Side-chain replacements in a nanobody against Death on curing protein

The target is Death on curing protein from Eubacteriales: MITLTKDQIIMLHEAIYERYGGALGVLNEGMLDSALQAPFQTFGGEELYPETKDKIIRLAYGLIKNHSFRDGNKRIGALVLLTLLEINGYHVNASNEEFVDIIMGIAASEKDDEDLKKWVEKHIGS

The starting nanobody, numbered sequentially along its chain, is: QVQLVESGGGLVQPGGSLRLSCAASGFTIRDGLMGWYRQAPGKQRELVARFFEDVLIVYADSVKGRFTISGDNAKNTVYLQMNSLKPEDTAVYYCNARVLPWSYRGDEFDYWGQGTQVTVSS

Predicted structure:
């Protein structure tokens, strides 16, 4: 899996907020670490997320839900999802509106990580 | 409205160099995921390099160490410096911009340039 480091994610978040405003900075570093580690969790010696795309989905979900940053958790989660999918060979084919809807649904707890997985699978299978 | 215009393609010998340019209008390149794709005859379009504000730079394995993507915010232009060119680098090279959600009001997810031909022949 081609991935982003913690520092790269923090730098991406900072670059977003230099342009669009909002509160900068990491609110809870432990929650950021938790989001980064969750894709690689094992149970009984088996990975919970063995597929590359499933790891990416879990990471993006955690970035949206864990409230790791003071502001912009939706935007950084969205950016990381799109970027990691593409650099790992998955091209997302959706409208901006469709994409915003799934991200907002997750942030509002109306949709979960299984809903994100279904959405991703629908939009990368051209 | 967003436009991307590639230039700098041409014919070059193996081991040679070319610099591709992608001039953007209708948005600021700082606000988008900028990148280069290529498509060889009979093949699917593939990612060559992805660029976001010098913070995120990713290359395909086949070009790593030979190609360099960069941006010039003052000219609103993205470059692809291609060194040590090989016959397998022969393709049409496309500039792509992926606009971040909430930062752009268009309906399109991606914007594509017209492409510029790169031919590497011995």
């Amino acid at each position: 899996m081609i991935t982003l480091t913690k520092d790269q994610i923090i730098m991406l978040h900072e670059a977003i907020y230099e342009r669009y405003g909002g509160a900068l900075g990491v609110l809870n570093e432990g929650m950021l670490d938790s989001a980064l580690q969750a894709p690689f969790q094992t149970f009984g010696g088996e990975e919970l997320y063995p597929e590359t795309k499933d790891k990416i989905i879990r990471l993006a979900y955690g970035l949206i839900k864990n409230h790791s940053f003071r502001d912009g958790n939706k935007r950084i989660g969205a950016l990381v999802l799109l970027t990691l999918l593409e650099i790992n060979g998955y091209h997302v084919n959706a409208s901006n509106e469709e994409f915003v809807d799934i991200i907002m649904g997750i942030a509002a707890s109306e949709k979960d990580d299984e809903d994100l997985k279904k959405w991703v699978e629908k939009h990368i299978g051209s | 409205q967003v436009q991307l215009v590639e230039s700098g393609g041409g014919l070059v010998q193996p081991g040679g160099s070319l610099r591709l340019s992608c001039a953007a209008s209708g948005f600021t390149i700082r606000d988008g995921l900028m990148g280069w794709y290529r498509q060889a005859p009979g093949k699917q379009r593939e990612l060559v390099a992805r660029f976001f504000e010098d913070v995120l730079i990713v290359y395909a394995d086949s070009v790593k160490g030979r190609f360099t993507i960069s941006g010039d915010n003052a000219k609103n232009t993205v470059y692809l410096q291609m060194n040590s060119l090989k016959p397998e680098d022969t393709a049409v090279y496309y500039c792509n911009a992926r606009v971040l959600p909430w930062s752009y009001r268009g309906d399109e997810f991606d914007y594509w340039g017209q492409g510029t031909q790169v031919t590497v022949s011995s």

All structures and binding outcomes here are computer predictions, not measurements.

1. When introduced together into the starting design, our first reference, E53R, V58Y and F109D have little predicted effect on binding. In CDR2, Arg53 trades a salt bridge with the target's Arg19 for one with Glu18, while Tyr58 reaches the target's Ile2 as well as Ile87. In CDR3, Asp109 gives up the hydrophobic contacts of Phe109 but hydrogen-bonds to the backbone of the target's Asn96. Gains and losses may cancel, and the reference stays.

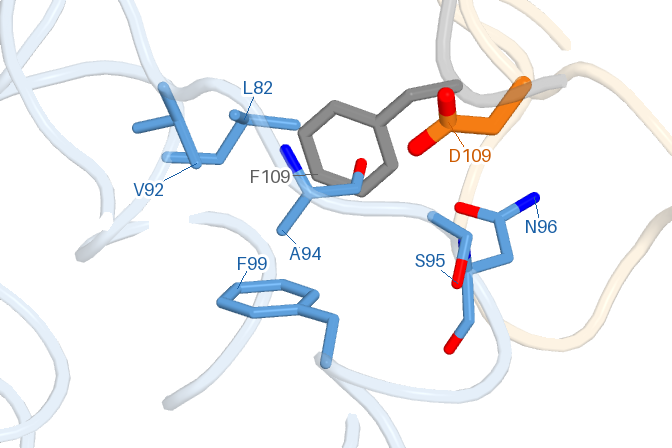
F109D is shown near the target's Leu82, Val92, Asn96 and Phe99, with the old side chain gray, the new one orange and target residues blue. In every panel, a dashed line is a polar contact in that particular model; the text counts only contacts that most of the models share.

2. Judged against the reference, R30L, P101L and S103I confer diminished predicted binding. In the reference, Arg30 of CDR1 pairs with the target's Glu18, while Pro101 and Ser103 of CDR3 rest against its Phe99 and Tyr20. The mutant cannot be placed reliably on the target, so its contacts offer no explanation.

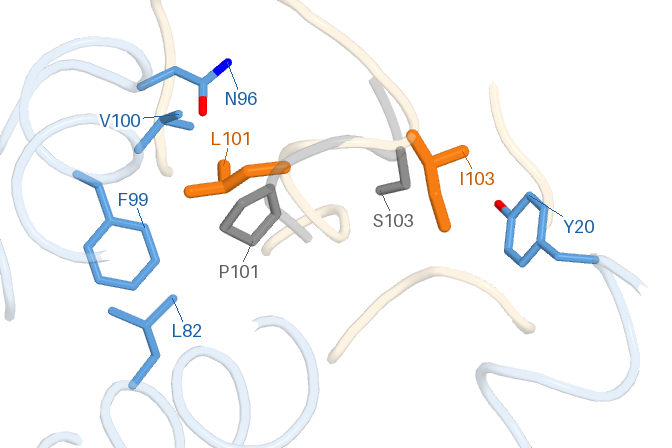
P101L and S103I are shown with the target's Tyr20, Phe99 and Val100.

3. As far as predicted binding goes, W102Q is about neutral. Trp102 in CDR3 lies against the target's Lys74, Arg75, Ala78, Val100 and Ile103, whereas Gln102 meets only Tyr20. New contacts from the binder's Leu100 and Tyr104 may compensate, so even a well-packed residue can be replaceable. The reference keeps Trp102.

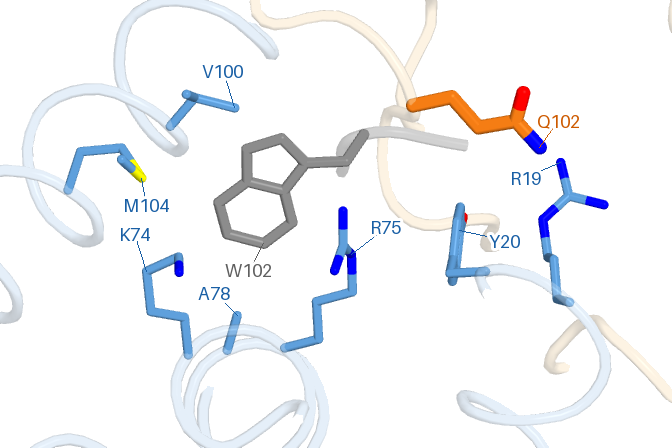
W102Q is shown with the target's Tyr20, Lys74, Arg75, Ala78 and Val100.

4. The modelled grip of the V58I mutant on the target tightens. Both side chains at this CDR2 position touch the target's Ile87, and the extra carbon of isoleucine probably fills that hydrophobic contact better. The framework's Tyr37 also gains a hydrogen bond to the target's His91. This mutant becomes the reference.

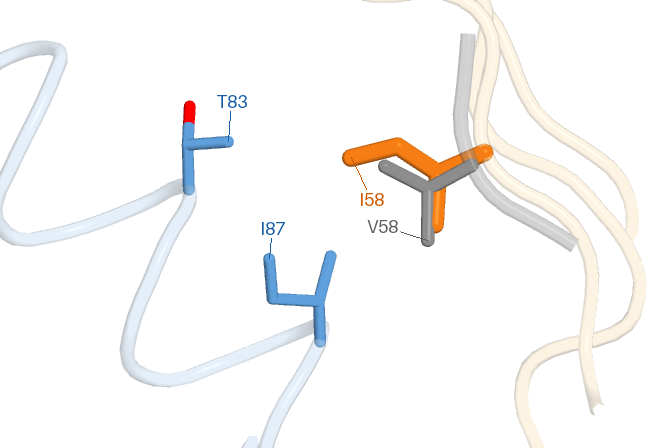
V58I is shown beside the target's Thr83 and Ile87.

5. R98Y, L100I and F109Y, all in CDR3, together appear highly detrimental to predicted binding. The reference's Arg98 hydrogen-bonds to the target's His91 and Val92 backbone, Leu100 touches Leu79, and Phe109 covers a patch including Leu82 and Phe99. The new shapes may fit this surface poorly, but without a dependable model of the complex, no single replacement can be blamed.

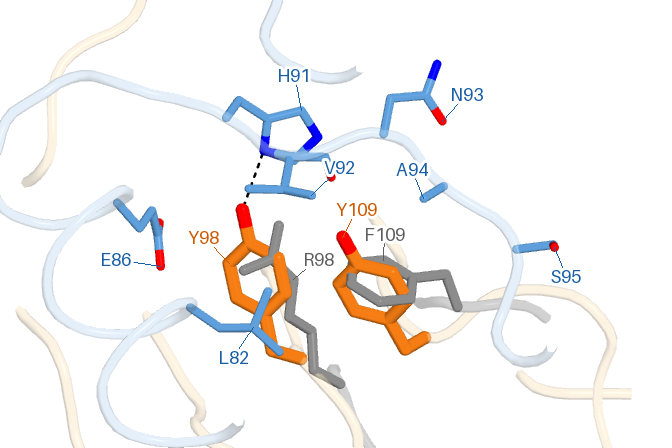
F109Y and R98Y are shown with the target's Leu82, Glu86, His91 and Val92.

6. When introduced into the reference, L33N, G106E and D110E impair predicted binding. Polar Asn33 in CDR1 only grazes the target's Leu79, against which Leu33 packs. In CDR3, Glu106 lacks the backbone hydrogen bond from Gly106 to the target's Asn96. Glu110 still bonds to the target's His91 but brings its negative charge near Glu86. Any of these could contribute.

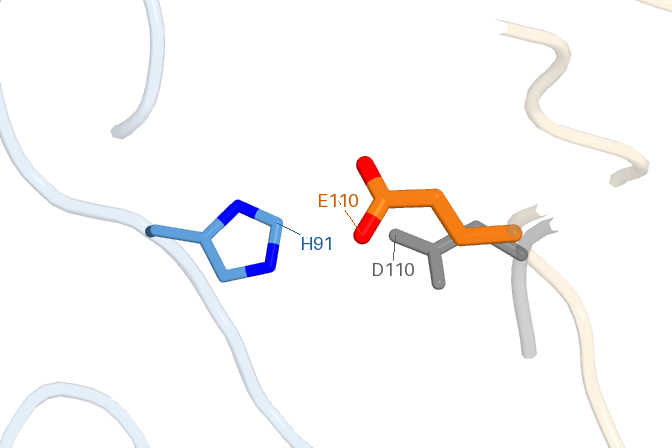
D110E is shown beside the target's His91.

7. Compared with the reference, E53Q, R98M and W102Y confer weaker predicted binding. Gln53 reduces the salt bridge with the target's Arg19 to a hydrogen bond. Met98 exchanges the hydrogen bonds of arginine for packing against the target's Leu82 and Glu86, and Tyr102 keeps its Arg75 contact but swaps Ala78 for Tyr20. The lost polar interactions may outweigh the new packing.

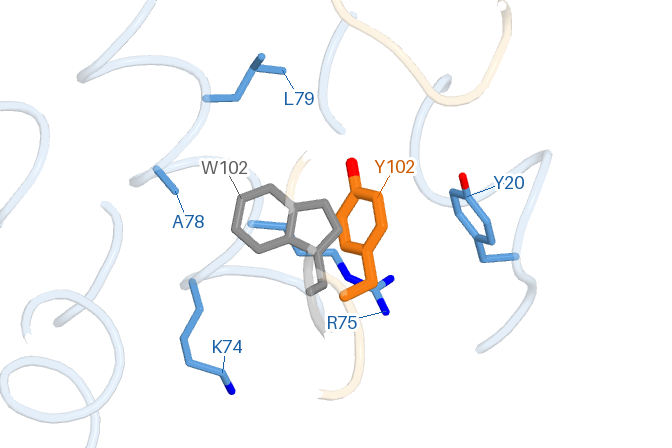
W102Y is shown with the target's Tyr20, Arg75 and Ala78.

8. For predicted binding, the combination of F52Y, E53N and F109M is roughly neutral. Tyr52 in CDR2 stays on the target's Leu12 and reaches Leu79, but leaves Ala15 and Arg19. Uncharged Asn53 loses the salt bridge to the target's Arg19, while flexible Met109 covers the same patch as phenylalanine, plus Asn96. The reference is unchanged.

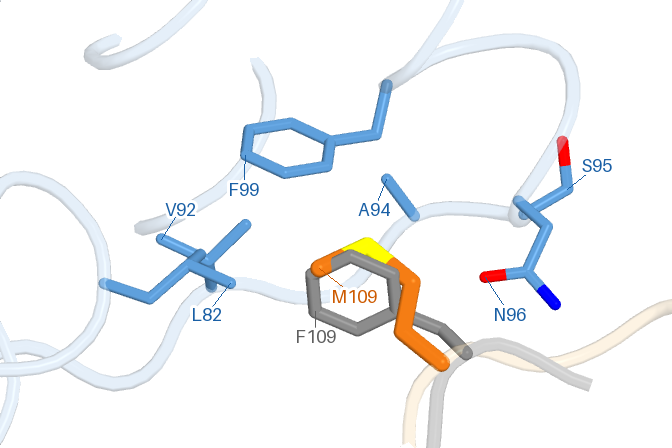
F109M is shown with the target's Leu82, Val92, Ala94, Asn96 and Phe99.

9. With F52Y, E53D and F109M, the computed grip on the target tightens. Asp53 preserves the salt bridge to the target's Arg19, Tyr52 adds a hydrogen bond to that arginine, and Met109 retains most of the packing of phenylalanine. Only position 53 differs from mutant 8, so aspartate outperforms asparagine in this setting, probably through its charge. All three replacements enter the reference.

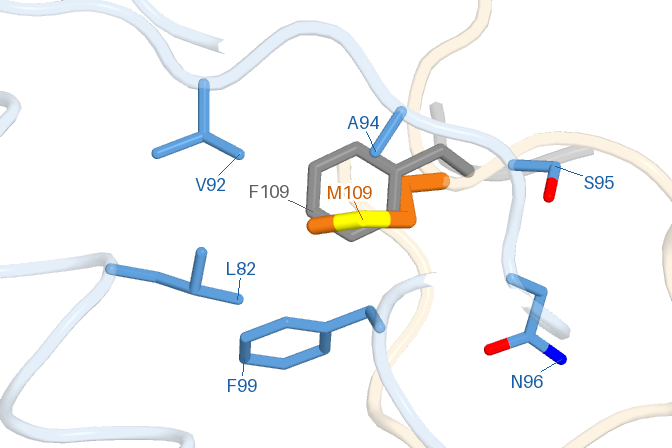
F109M is shown with the target's Leu82, Ala94, Ser95, Asn96 and Phe99.

10. V55M, N96H and W102Y appear severely detrimental to predicted binding. In the reference, Val55 of CDR2 sits against the target's Met11, Leu12 and Ala15, the binder's Asn96 only brushes the target's His91, and Trp102 packs broadly around its Arg75 and Ile103. The mutant has no trustworthy bound position, leaving the cause unresolved.

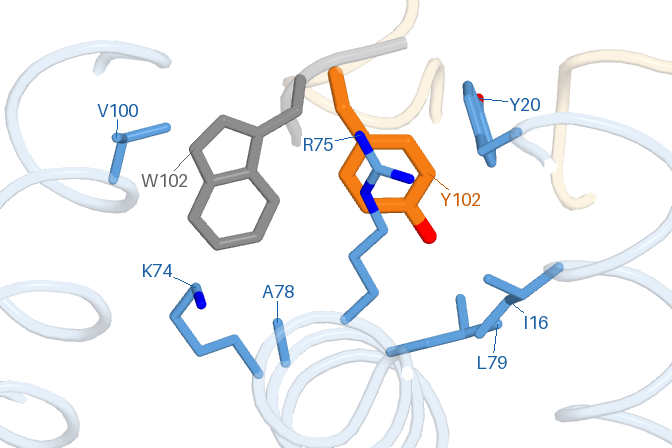
W102Y is shown with the target's Tyr20, Lys74, Arg75 and Val100.

11. When introduced into this binder, T28D, D54N and R98I improve predicted binding. Thr28 in CDR1 has no lasting target contact, but Asp28 forms a salt bridge with the target's Arg19, adding another acid around that positive charge. Ile98 replaces the hydrogen bonds of arginine with packing against the target's Glu86 and His91. Position 54 makes no stable contact either way. This mutant is the new reference.

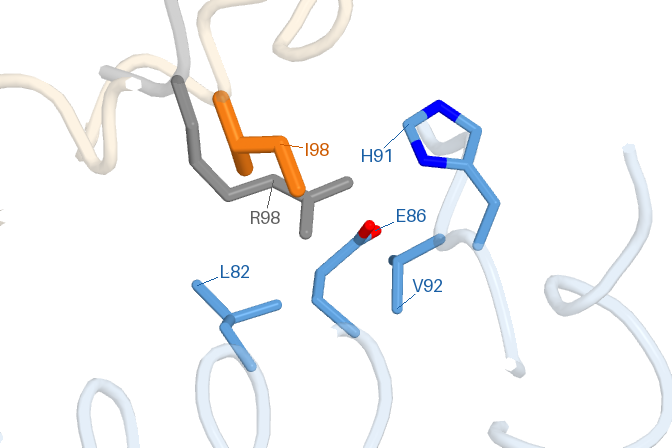
R98I is shown with the target's Leu82, Glu86, His91 and Val92.

12. Judged against this reference, L56Y confers greatly diminished predicted binding. Leu56 in CDR2 nestles against the target's Leu12 and Thr83, whereas tyrosine lies against Leu4, Gln8 and Ile87. The larger ring probably cannot fit where leucine sits, and its new contacts do not make up the loss.

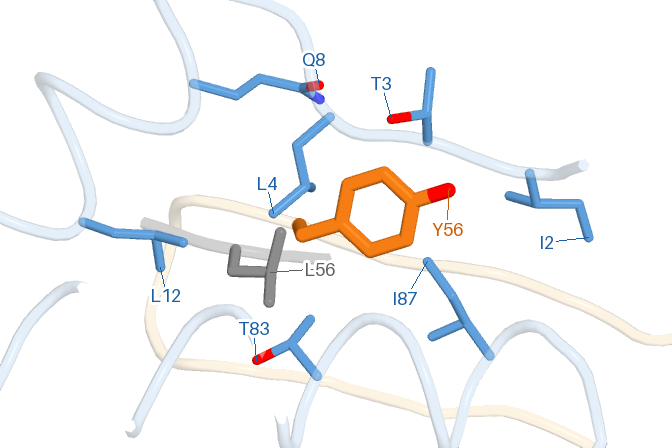
L56Y is shown with the target's Leu4, Gln8, Leu12, Thr83 and Ile87.

13. As far as predicted binding goes, D28A is strongly detrimental. Alanine loses both the salt bridge and the packing with the target's Arg19. As a lone replacement, it shows that Asp28 matters in the model and suggests that it contributed to the gain in mutant 11. The reference keeps Asp28.

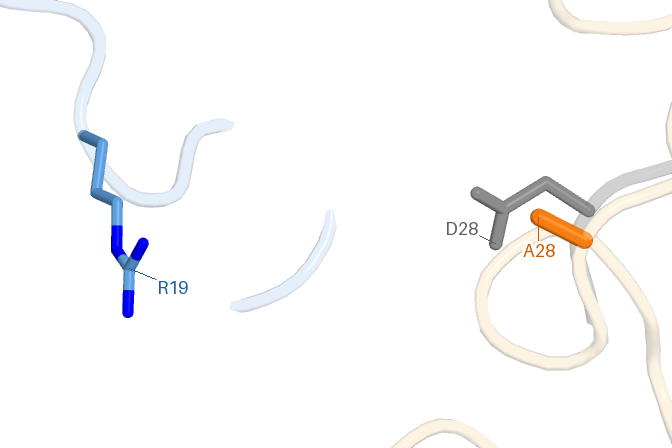
D28A is shown beside the target's Arg19.

14. The modelled grip of the mutant carrying G32A, Y52F and R105K loosens. Phe52 touches the target's Leu12 and Leu79 just as Tyr52 does. Position 32 in CDR1 has no regular target contact before or after, and Lys105 in CDR3 merely skims the target's Asn96. The contacts do not explain this loss.

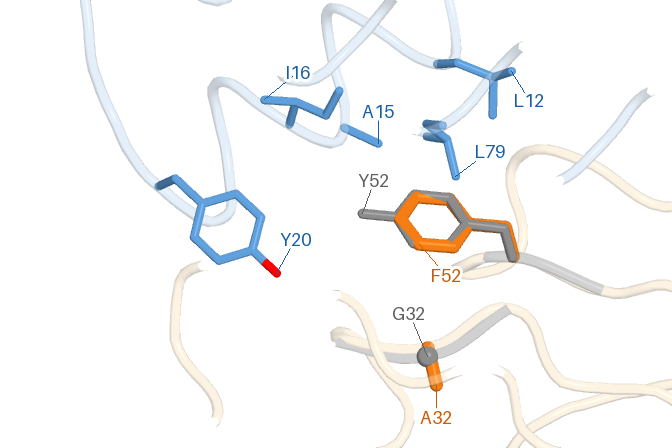
Y52F and G32A are shown with the target's Leu12, Ala15, Tyr20 and Leu79.

15. D110P appears largely inconsequential for predicted binding. Proline keeps a contact with the target's Asn93 but loses the hydrogen bond from Asp110 to His91, suggesting that this bond is dispensable. The reference stays.

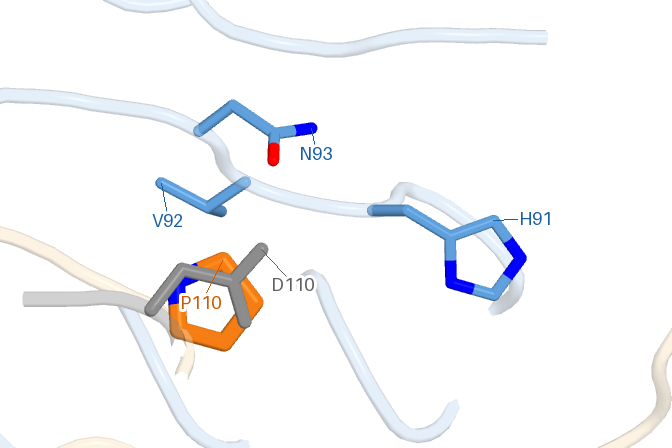
D110P is shown with the target's His91, Val92 and Asn93.

16. When introduced together, I57G, S103T and D110N improve predicted binding. Thr103 packs against the target's Tyr20, which serine scarcely reaches. Asn110 hydrogen-bonds to the backbone of the target's Val92 instead of to His91, and removes a negative charge in the region of Glu86. Position 57 in CDR2 has no persistent target contact in either form. The three cannot be credited separately, and all enter the reference.

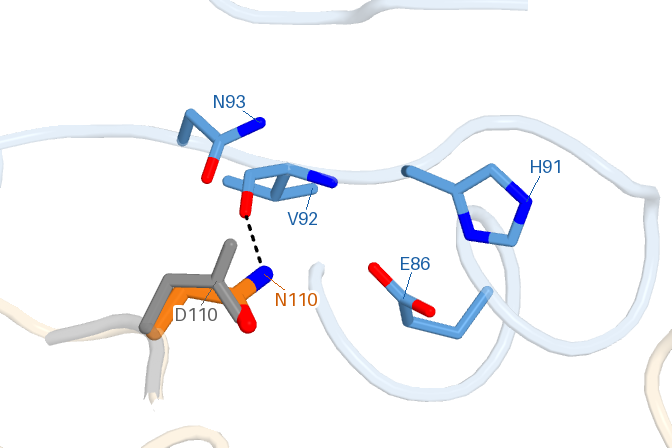
D110N is shown with the target's Glu86, His91, Val92 and Asn93.

17. Relative to the reference, L56V, P101H and D107L confer much weaker predicted binding. Val56 still touches the target's Leu12, but His101 leaves its Phe99 and Val100 for Asn96. Leu107 loses the backbone hydrogen bond between Asp107 and the target's Asn96, and the one between Met109 and the target's Ala94 also disappears. CDR3 has plausibly shifted, perhaps for want of the rigid proline.

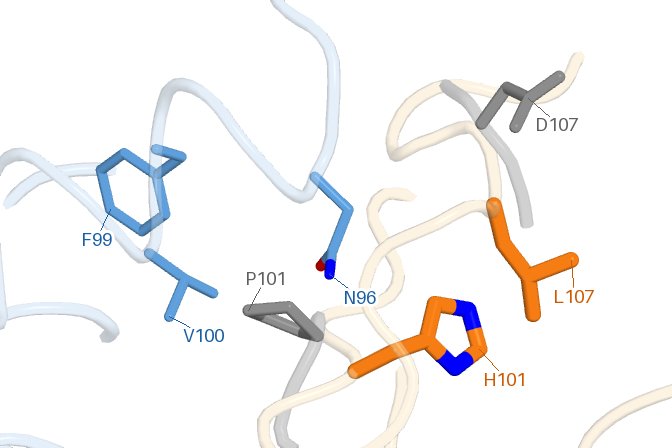
P101H and D107L are shown with the target's Asn96, Phe99 and Val100.

18. For predicted binding, L56A, I98P and P101L are sharply detrimental. They replace residues that pack against the target's Leu12, its Leu82 and Glu86, and its Phe99 and Val100, respectively. Shrinking one side chain while adding and removing loop prolines could disturb the fit, but the modelled complex is too uncertain to tell.

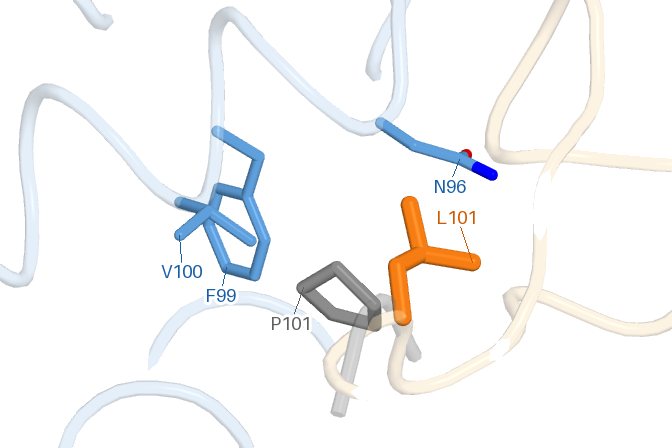
P101L is shown with the target's Asn96, Phe99 and Val100.

The best design overall is mutant 16, which accumulates the replacements of mutants 4, 9, 11 and 16. It has a confidently modelled interface and is predicted to bind far better than the starting nanobody: QVQLVESGGGLVQPGGSLRLSCAASGFDIRDGLMGWYRQAPGKQRELVARFYDNVLGIYADSVKGRFTISGDNAKNTVYLQMNSLKPEDTAVYYCNAIVLPWTYRGDEMNYWGQGTQVTVSS

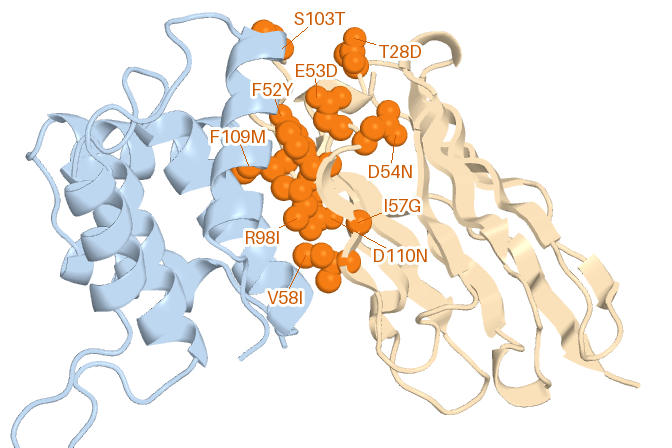
The whole final complex is shown with the target pale blue, the binder pale orange and the side chains that differ from the start as orange spheres.

Against this target, the predictions favor acidic binder residues around the target's Arg19. Asp28 has the clearest support, and Asp31 also forms a salt bridge there. Aspartate is preferred to asparagine at position 53, although in the final model it only packs against the target's Ala15.

Along the target's helices, the predictions favor well-fitted, mostly hydrophobic side chains: Tyr52 and Leu56 against its Leu12, Ile58 against Ile87, Leu33 and Ile98 against Leu82, Pro101 and Met109 against Phe99, and Thr103 against Tyr20. The binder's Gly106, Asp107, Met109 and Asn110 add hydrogen bonds to the target's stretch from Val92 to Asn96, largely through backbone atoms. Position 102 tolerates glutamine and position 110 proline, each in the one setting tested.

The predictions argue most clearly against stripping the acidic side chain from position 28 or placing a bulky tyrosine at position 56. Replacing Pro101 also looks risky, since every mutant lacking it fares worse, although each carries other replacements too.